Side chain replacements in a minibinder for a DUF2383 protein

The target was a DUF2383 domain-containing protein. Its site was a mostly helical surface, where aromatic rings sat among small residues, with a few charged side chains alongside.

Target sequence: MNTNTTAPNEVVKECIDTCNSLLRGELSAVETYQKAIDKFDDDVFVTQLKDLQRSHMDSVSELRKHVIEMNGNPESDSGAWGNFANGVQSAANFFGDNAALSSLEAGEAYGQKDYENALEKDIMPEARALIQTTLLPRCRRNQEILDALEEAA

The binder was a 65-residue minibinder that faced this site with two helices.

Starting sequence: MSPLQRKQLRIMEDIQRQFDEFLELMKEEGAEQAKLDPFTDFHNSLMKLLRKQDAKDAAAEAAAQ

No experiments stand behind the structures or binding outcomes described here; both are computed predictions.

1. The first design, L4F+L50Y, put aromatic rings in place of binder Leu4, which touched target Phe94 from the first helix, and Leu50, which met target Ala92 and Phe95 from the second. It underperformed the starting design in silico. The binder could not be placed reliably on the target, and neither replacement could be singled out as the cause.

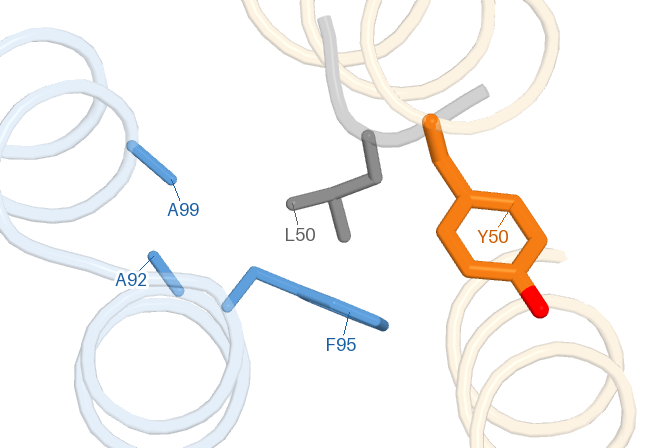
L50Y beside target Ala92, Phe95 and Ala99, with the old side chain in gray, the new one in orange and the target's residues in blue. Each close-up shows one of several predicted models, with close polar atoms joined by dashes; the text follows the consensus of the predictions, so the two can differ.

2. I11Y replaced a first-helix isoleucine resting against target Ala91, Phe94 and Phe95. Computed binding went down, so the starting design stayed. With no dependable model of the complex, there were no contacts to explain the drop.

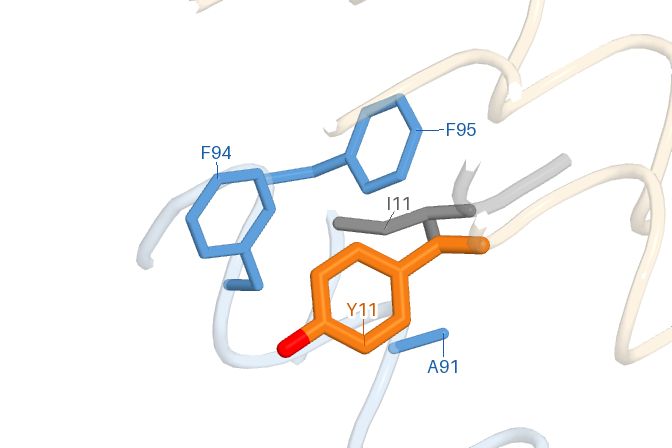
I11Y with target Ala91, Phe94 and Phe95.

3. On the second helix, binder Leu46 touched target Val88 and Ser103, and L46I exchanged it for its isomer. This was predicted to strengthen binding greatly and became the best design so far. Ile46 kept the same partners, while binder Phe22 gained target Phe84 and binder Phe42 gained target Gly107. Isoleucine branches closer to the backbone than leucine, which may have let these rings settle more closely onto the target.

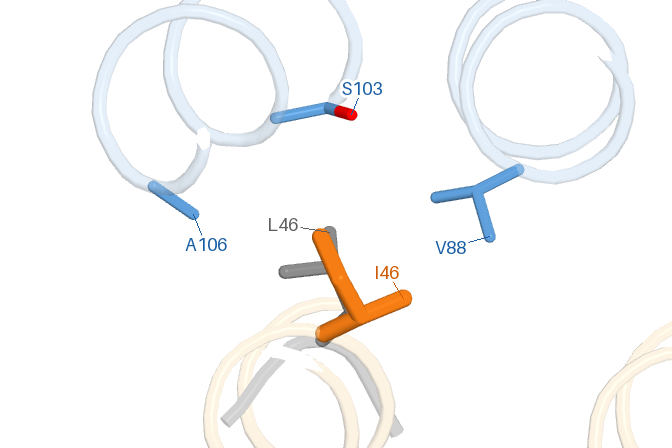
L46I near target Val88, Ser103 and Ala106.

4. F42W enlarged the second-helix ring that lay among target Trp81, Phe84, Val88, Ala106 and Gly107. Computed binding went down sharply. Trp42 reached target Tyr110 but left Gly107, and although binder Phe39 gained target Phe84, binder Ile15 and Phe22 lost it. The larger indole may have pushed the first helix away.

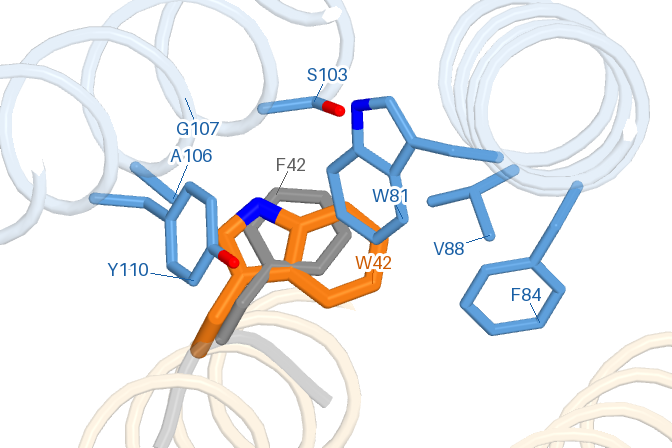
F42W among target residues including Trp81, Phe84, Gly107 and Tyr110.

5. Farther along the second helix, L49I changed a leucine in contact with target Ala99 and Ser102. The design outperformed the best so far in silico, and L49I was carried forward with L46I. Its own partners were unchanged, but binder Ile15 moved from target Phe84 to Val88, which binder Phe42 left. Binder Phe39 gained target Phe84, and the backbone of binder Ala34 hydrogen-bonded to target Asn117. The benefit may have come from a small shift of the whole binder.

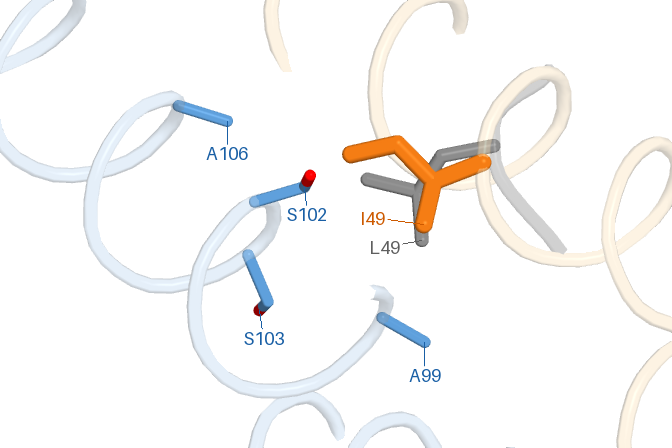
L49I beside target Ala99, Ser102, Ser103 and Ala106.

6. I15L+P38A altered binder Ile15, which lay against target Val88 and Ala91, and Pro38, which met target Tyr110 and Lys113. Computed binding went up, and both replacements joined the best design so far. Each position kept its partners. Binder Glu32 gained a salt bridge to target Lys121, and binder Lys35 gained one to target Asp114, plus a hydrogen bond to Tyr110. Alanine supplies the backbone NH that proline lacks and may have steadied the second helix, but neither replacement was tested alone.

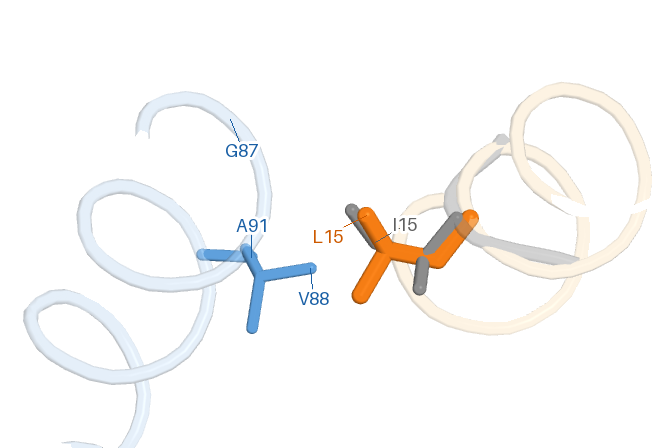
I15L near target Gly87, Val88 and Ala91.

7. M12F+F42M replaced binder Met12, which touched target Phe95, and Phe42, which now spanned target Trp81, Phe84, Val88, Ala106, Gly107 and Tyr110. The pair was predicted to weaken binding greatly. Phe12 still met Phe95, but Met42 lost Phe84, Val88 and Gly107, and binder Phe19, Phe39 and Ile46 also lost or exchanged partners. A flexible methionine probably filled the ring's space poorly, though M12F may have contributed.

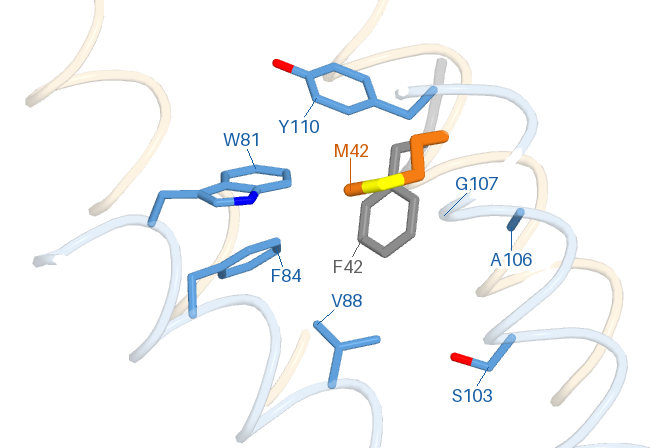
F42M with target residues including Trp81, Phe84, Val88 and Gly107.

8. L15K introduced a charge where binder Leu15 touched target Val88 and Ala91. Computed binding hardly moved, and leucine was retained. Lys15 kept only Ala91, perhaps laying its hydrocarbon stem there while its charged tip reached water.

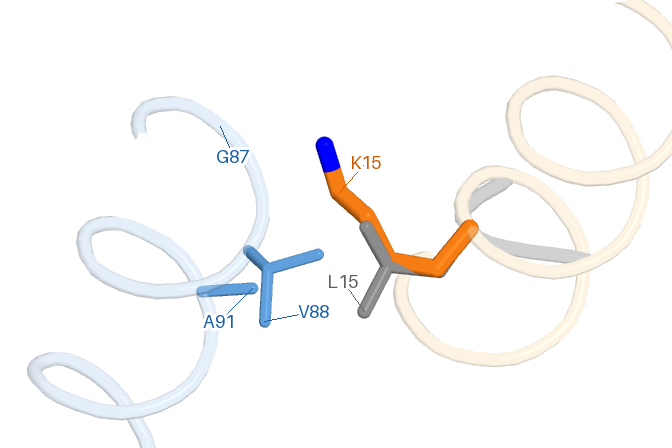
L15K beside target Gly87, Val88 and Ala91.

9. Q8W+F42V enlarged binder Gln8, next to target Phe94 and Phe95, and shrank Phe42 in the patch around target Trp81 and Ala106. The design underperformed by a wide margin in silico. No trustworthy binding arrangement emerged. Valine could have left a cavity, but its effect could not be separated from the tryptophan's.

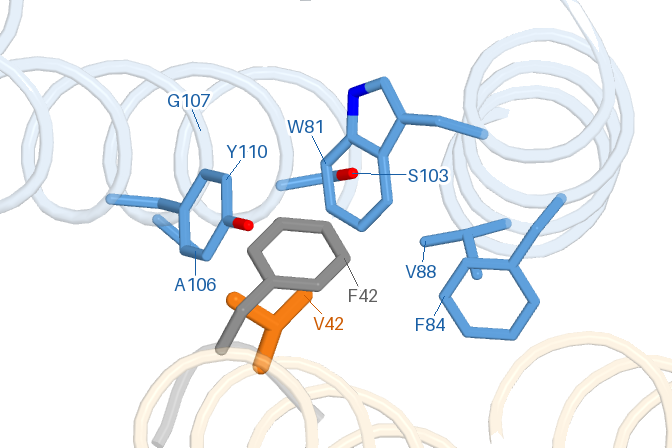
F42V among target residues including Trp81, Phe84 and Ala106.

10. F42I+L50I put isoleucine in place of both binder Phe42, in that same patch, and Leu50, beside target Ala92 and Phe95. Computed binding went down steeply. The binder's placement was again too uncertain to read contacts from, leaving each replacement's share unclear.

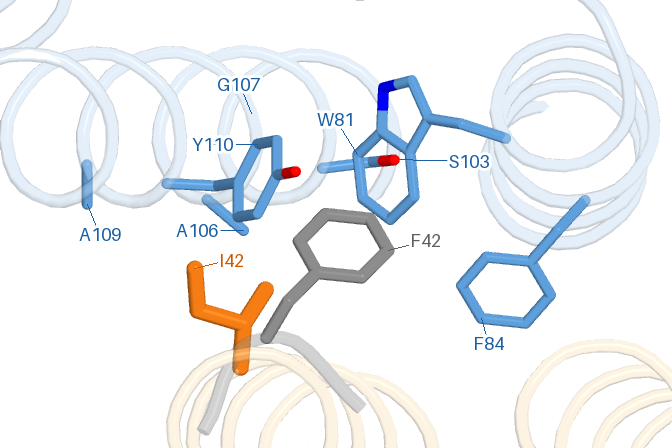
F42I near target residues including Trp81, Phe84, Ala106 and Tyr110.

11. F42L changed only binder Phe42, whose contacts ran from target Trp81 across to Tyr110. It was predicted to weaken binding, though less severely than the earlier designs that altered this position. Leu42 held target Trp81, Ala106 and Tyr110 but lost Phe84, Val88 and Gly107. Hydrophobic character alone apparently could not match the reach of a flat ring.

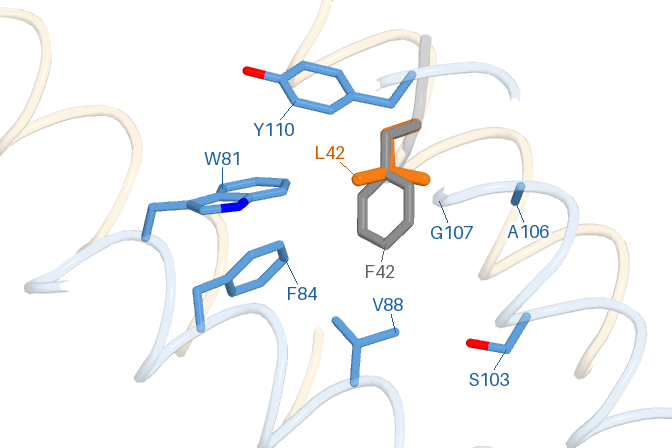
F42L with target residues including Phe84, Val88, Gly107 and Tyr110.

12. On the first helix, F19I removed a ring that leaned on target Phe84. This design underperformed the best so far in silico. Ile19 still touched Phe84, but binder Leu15 lost target Ala91, and binder Lys35 lost hydrogen bonds to target Ser21 and Tyr110. Packing between the two phenylalanines may have helped set the angle of the whole binder.

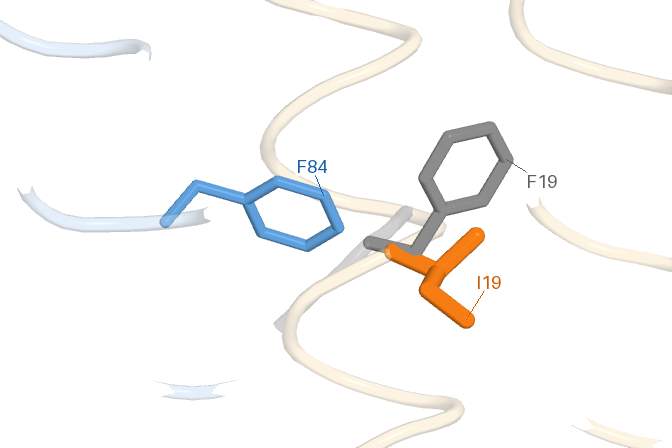
F19I next to target Phe84.

13. E32L placed a leucine in the binder's loop, where Glu32 formed a salt bridge with target Lys121. Predicted binding was essentially unchanged, and the replacement was not kept. Leu32 only grazed Lys121, suggesting that the bridge added little, as is common when water competes for the charges.

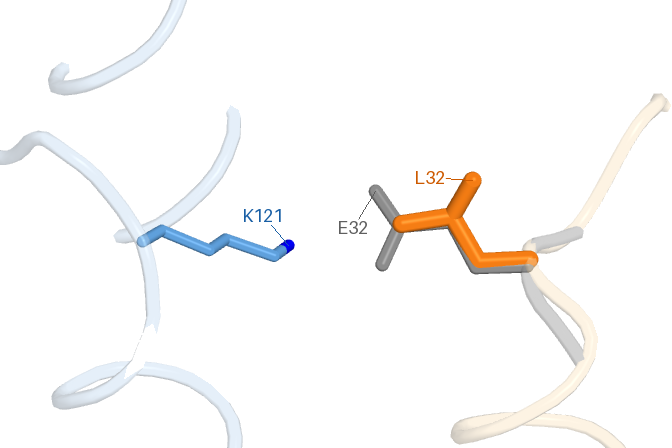
E32L beside target Lys121.

14. Binder Gln18 touched target Phe84 from the first helix, and Q18E turned its amide into an acid. The design performed about as well in silico, so glutamine stayed. Glu18 maintained the contact, which probably depended more on shape than on charge.

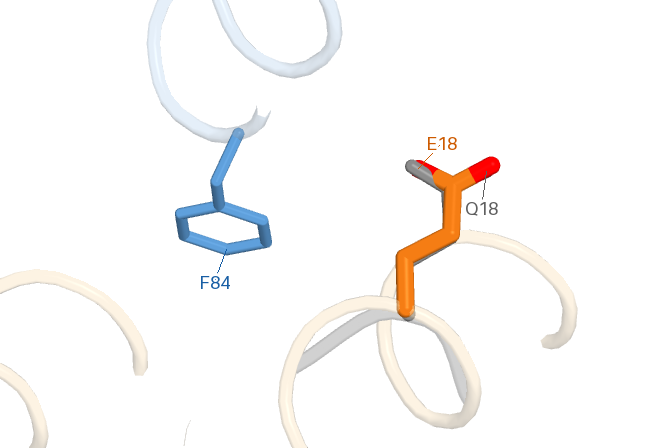
Q18E near target Phe84.

15. I11Y was tried again, now on the best design so far, where binder Ile11 still met target Ala91, Phe94 and Phe95. Computed binding held level, and isoleucine remained. Tyr11 touched the same residues. The replacement had been costly in design 2, so the changes adopted since may have made the interface more tolerant.

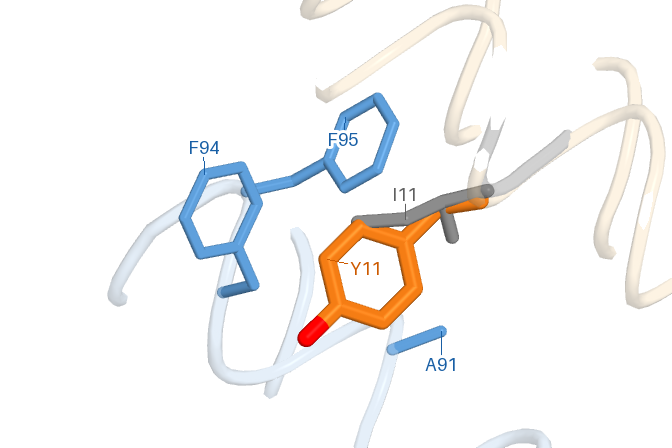
I11Y against target Ala91, Phe94 and Phe95.

16. K35T shortened the binder lysine that hydrogen-bonded to target Ser21 and Tyr110 and formed a salt bridge with Asp114. The prediction showed little change in binding, and Lys35 was retained. Thr35 gave up those interactions and merely brushed target Asn117, so this polar network seemed dispensable.

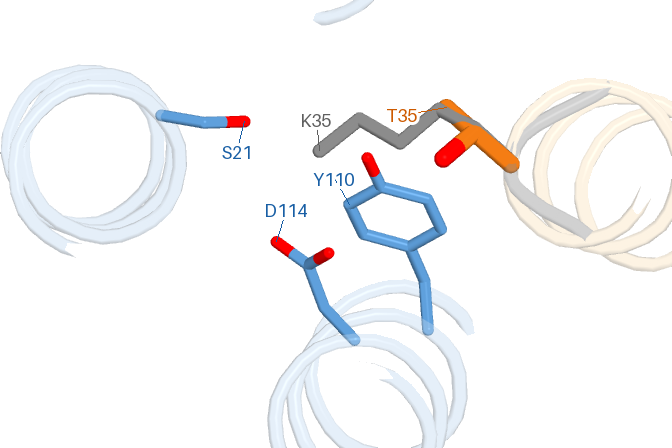
K35T with target Ser21, Tyr110 and Asp114.

17. I11W+F22I enlarged binder Ile11, beside target Ala91, Phe94 and Phe95, and trimmed Phe22, which covered target Ala80, Trp81 and Phe84. Computed binding went down. Trp11 kept its partners and added target Ser90, whereas Ile22 retained only Phe84. Uncovering Ala80 and Trp81 was a plausible cause, although the bulky tryptophan could not be ruled out.

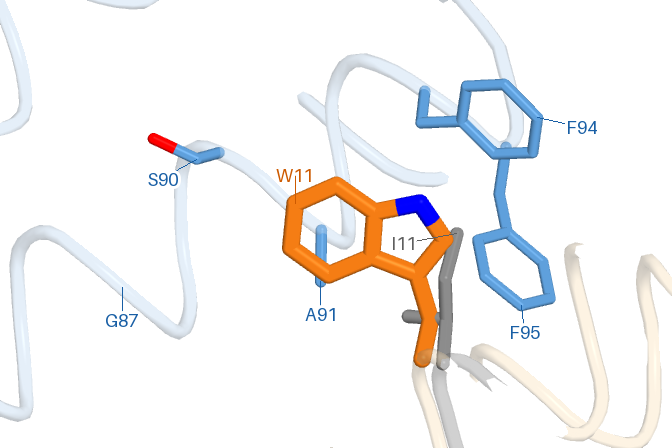
I11W among target Gly87, Ser90, Ala91, Phe94 and Phe95.

18. F19L+L50V shrank both binder Phe19, on target Phe84, and Leu50, on target Ala92 and Phe95. Together they were predicted to weaken binding. Leu19 kept Phe84, but Val50 no longer reached Ala92. Binder Gln18 also left Phe84, and binder Lys35 lost its hydrogen bonds, as with F19I. Either smaller side chain could have loosened the fit.

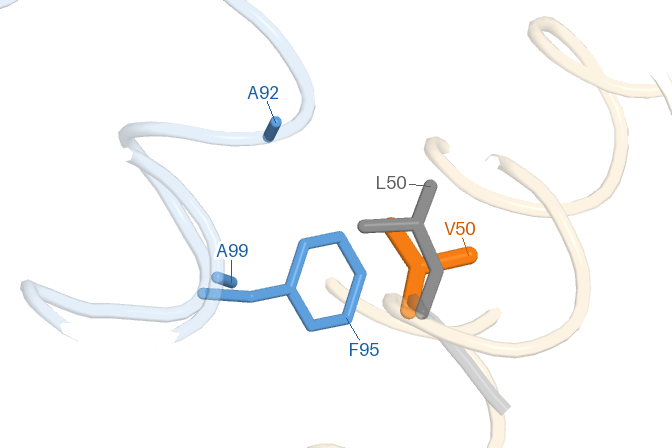
L50V beside target Ala92, Phe95 and Ala99.

19. F42I, on its own this time, replaced the binder ring lying against target Trp81, Phe84, Val88, Ala106, Gly107 and Tyr110. It underperformed heavily in silico, so L50I was not needed for a drop like that of design 10. Ile42 lost Phe84, Val88 and Gly107, just as leucine had, and the contacts did not explain its larger penalty. Branching near the backbone may have fitted poorly here.

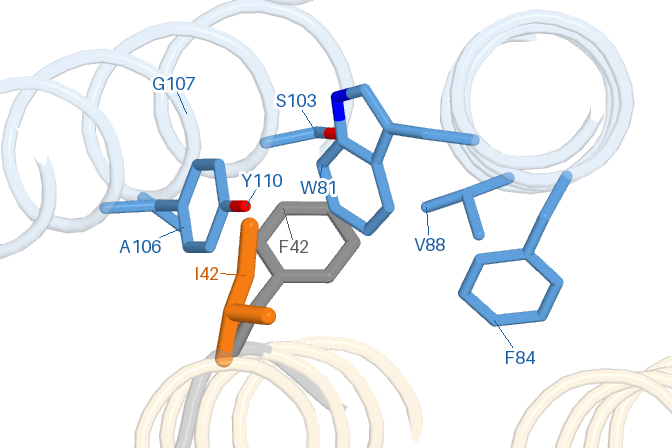
F42I among target residues including Trp81, Phe84, Val88 and Gly107.

The best design overall was design 6, carrying I15L+P38A+L46I+L49I, and its predicted binding was far stronger than that of the starting design.

Final sequence: MSPLQRKQLRIMEDLQRQFDEFLELMKEEGAEQAKLDAFTDFHNSIMKILRKQDAKDAAAEAAAQ

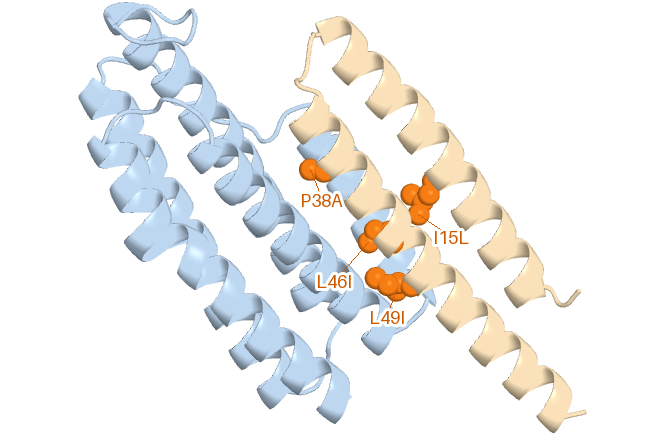
The final complex, with the target in pale blue, the binder in pale orange and the side chains that differ from the start as orange spheres.

For this target, the predictions favored a closely fitted hydrophobic face built around binder Phe42, whose ring reached from target Trp81, Phe84 and Val88 to Ala106, Gly107 and Tyr110. Every design with a larger ring or a nonaromatic side chain there lost computed binding. They also favored phenylalanine at binder position 19, against target Phe84, and less certainly at 22. Isoleucine was preferred to leucine at 46 and 49, facing the target's small side chains, with the larger gain at 46. Binder Leu15 and Ala38 were favored as a pair, and Leu50 appeared worth keeping, though it was only changed alongside other residues.

The predictions were largely indifferent to the salt bridges of binder Glu32 and Lys35, each removed separately, and tolerated lysine at 15 or glutamate at 18. They argued against resizing Phe42, trading the first helix's interface phenylalanines for aliphatic side chains, or adding rings near target Phe94 and Phe95, where no design with extra aromatic bulk came out ahead.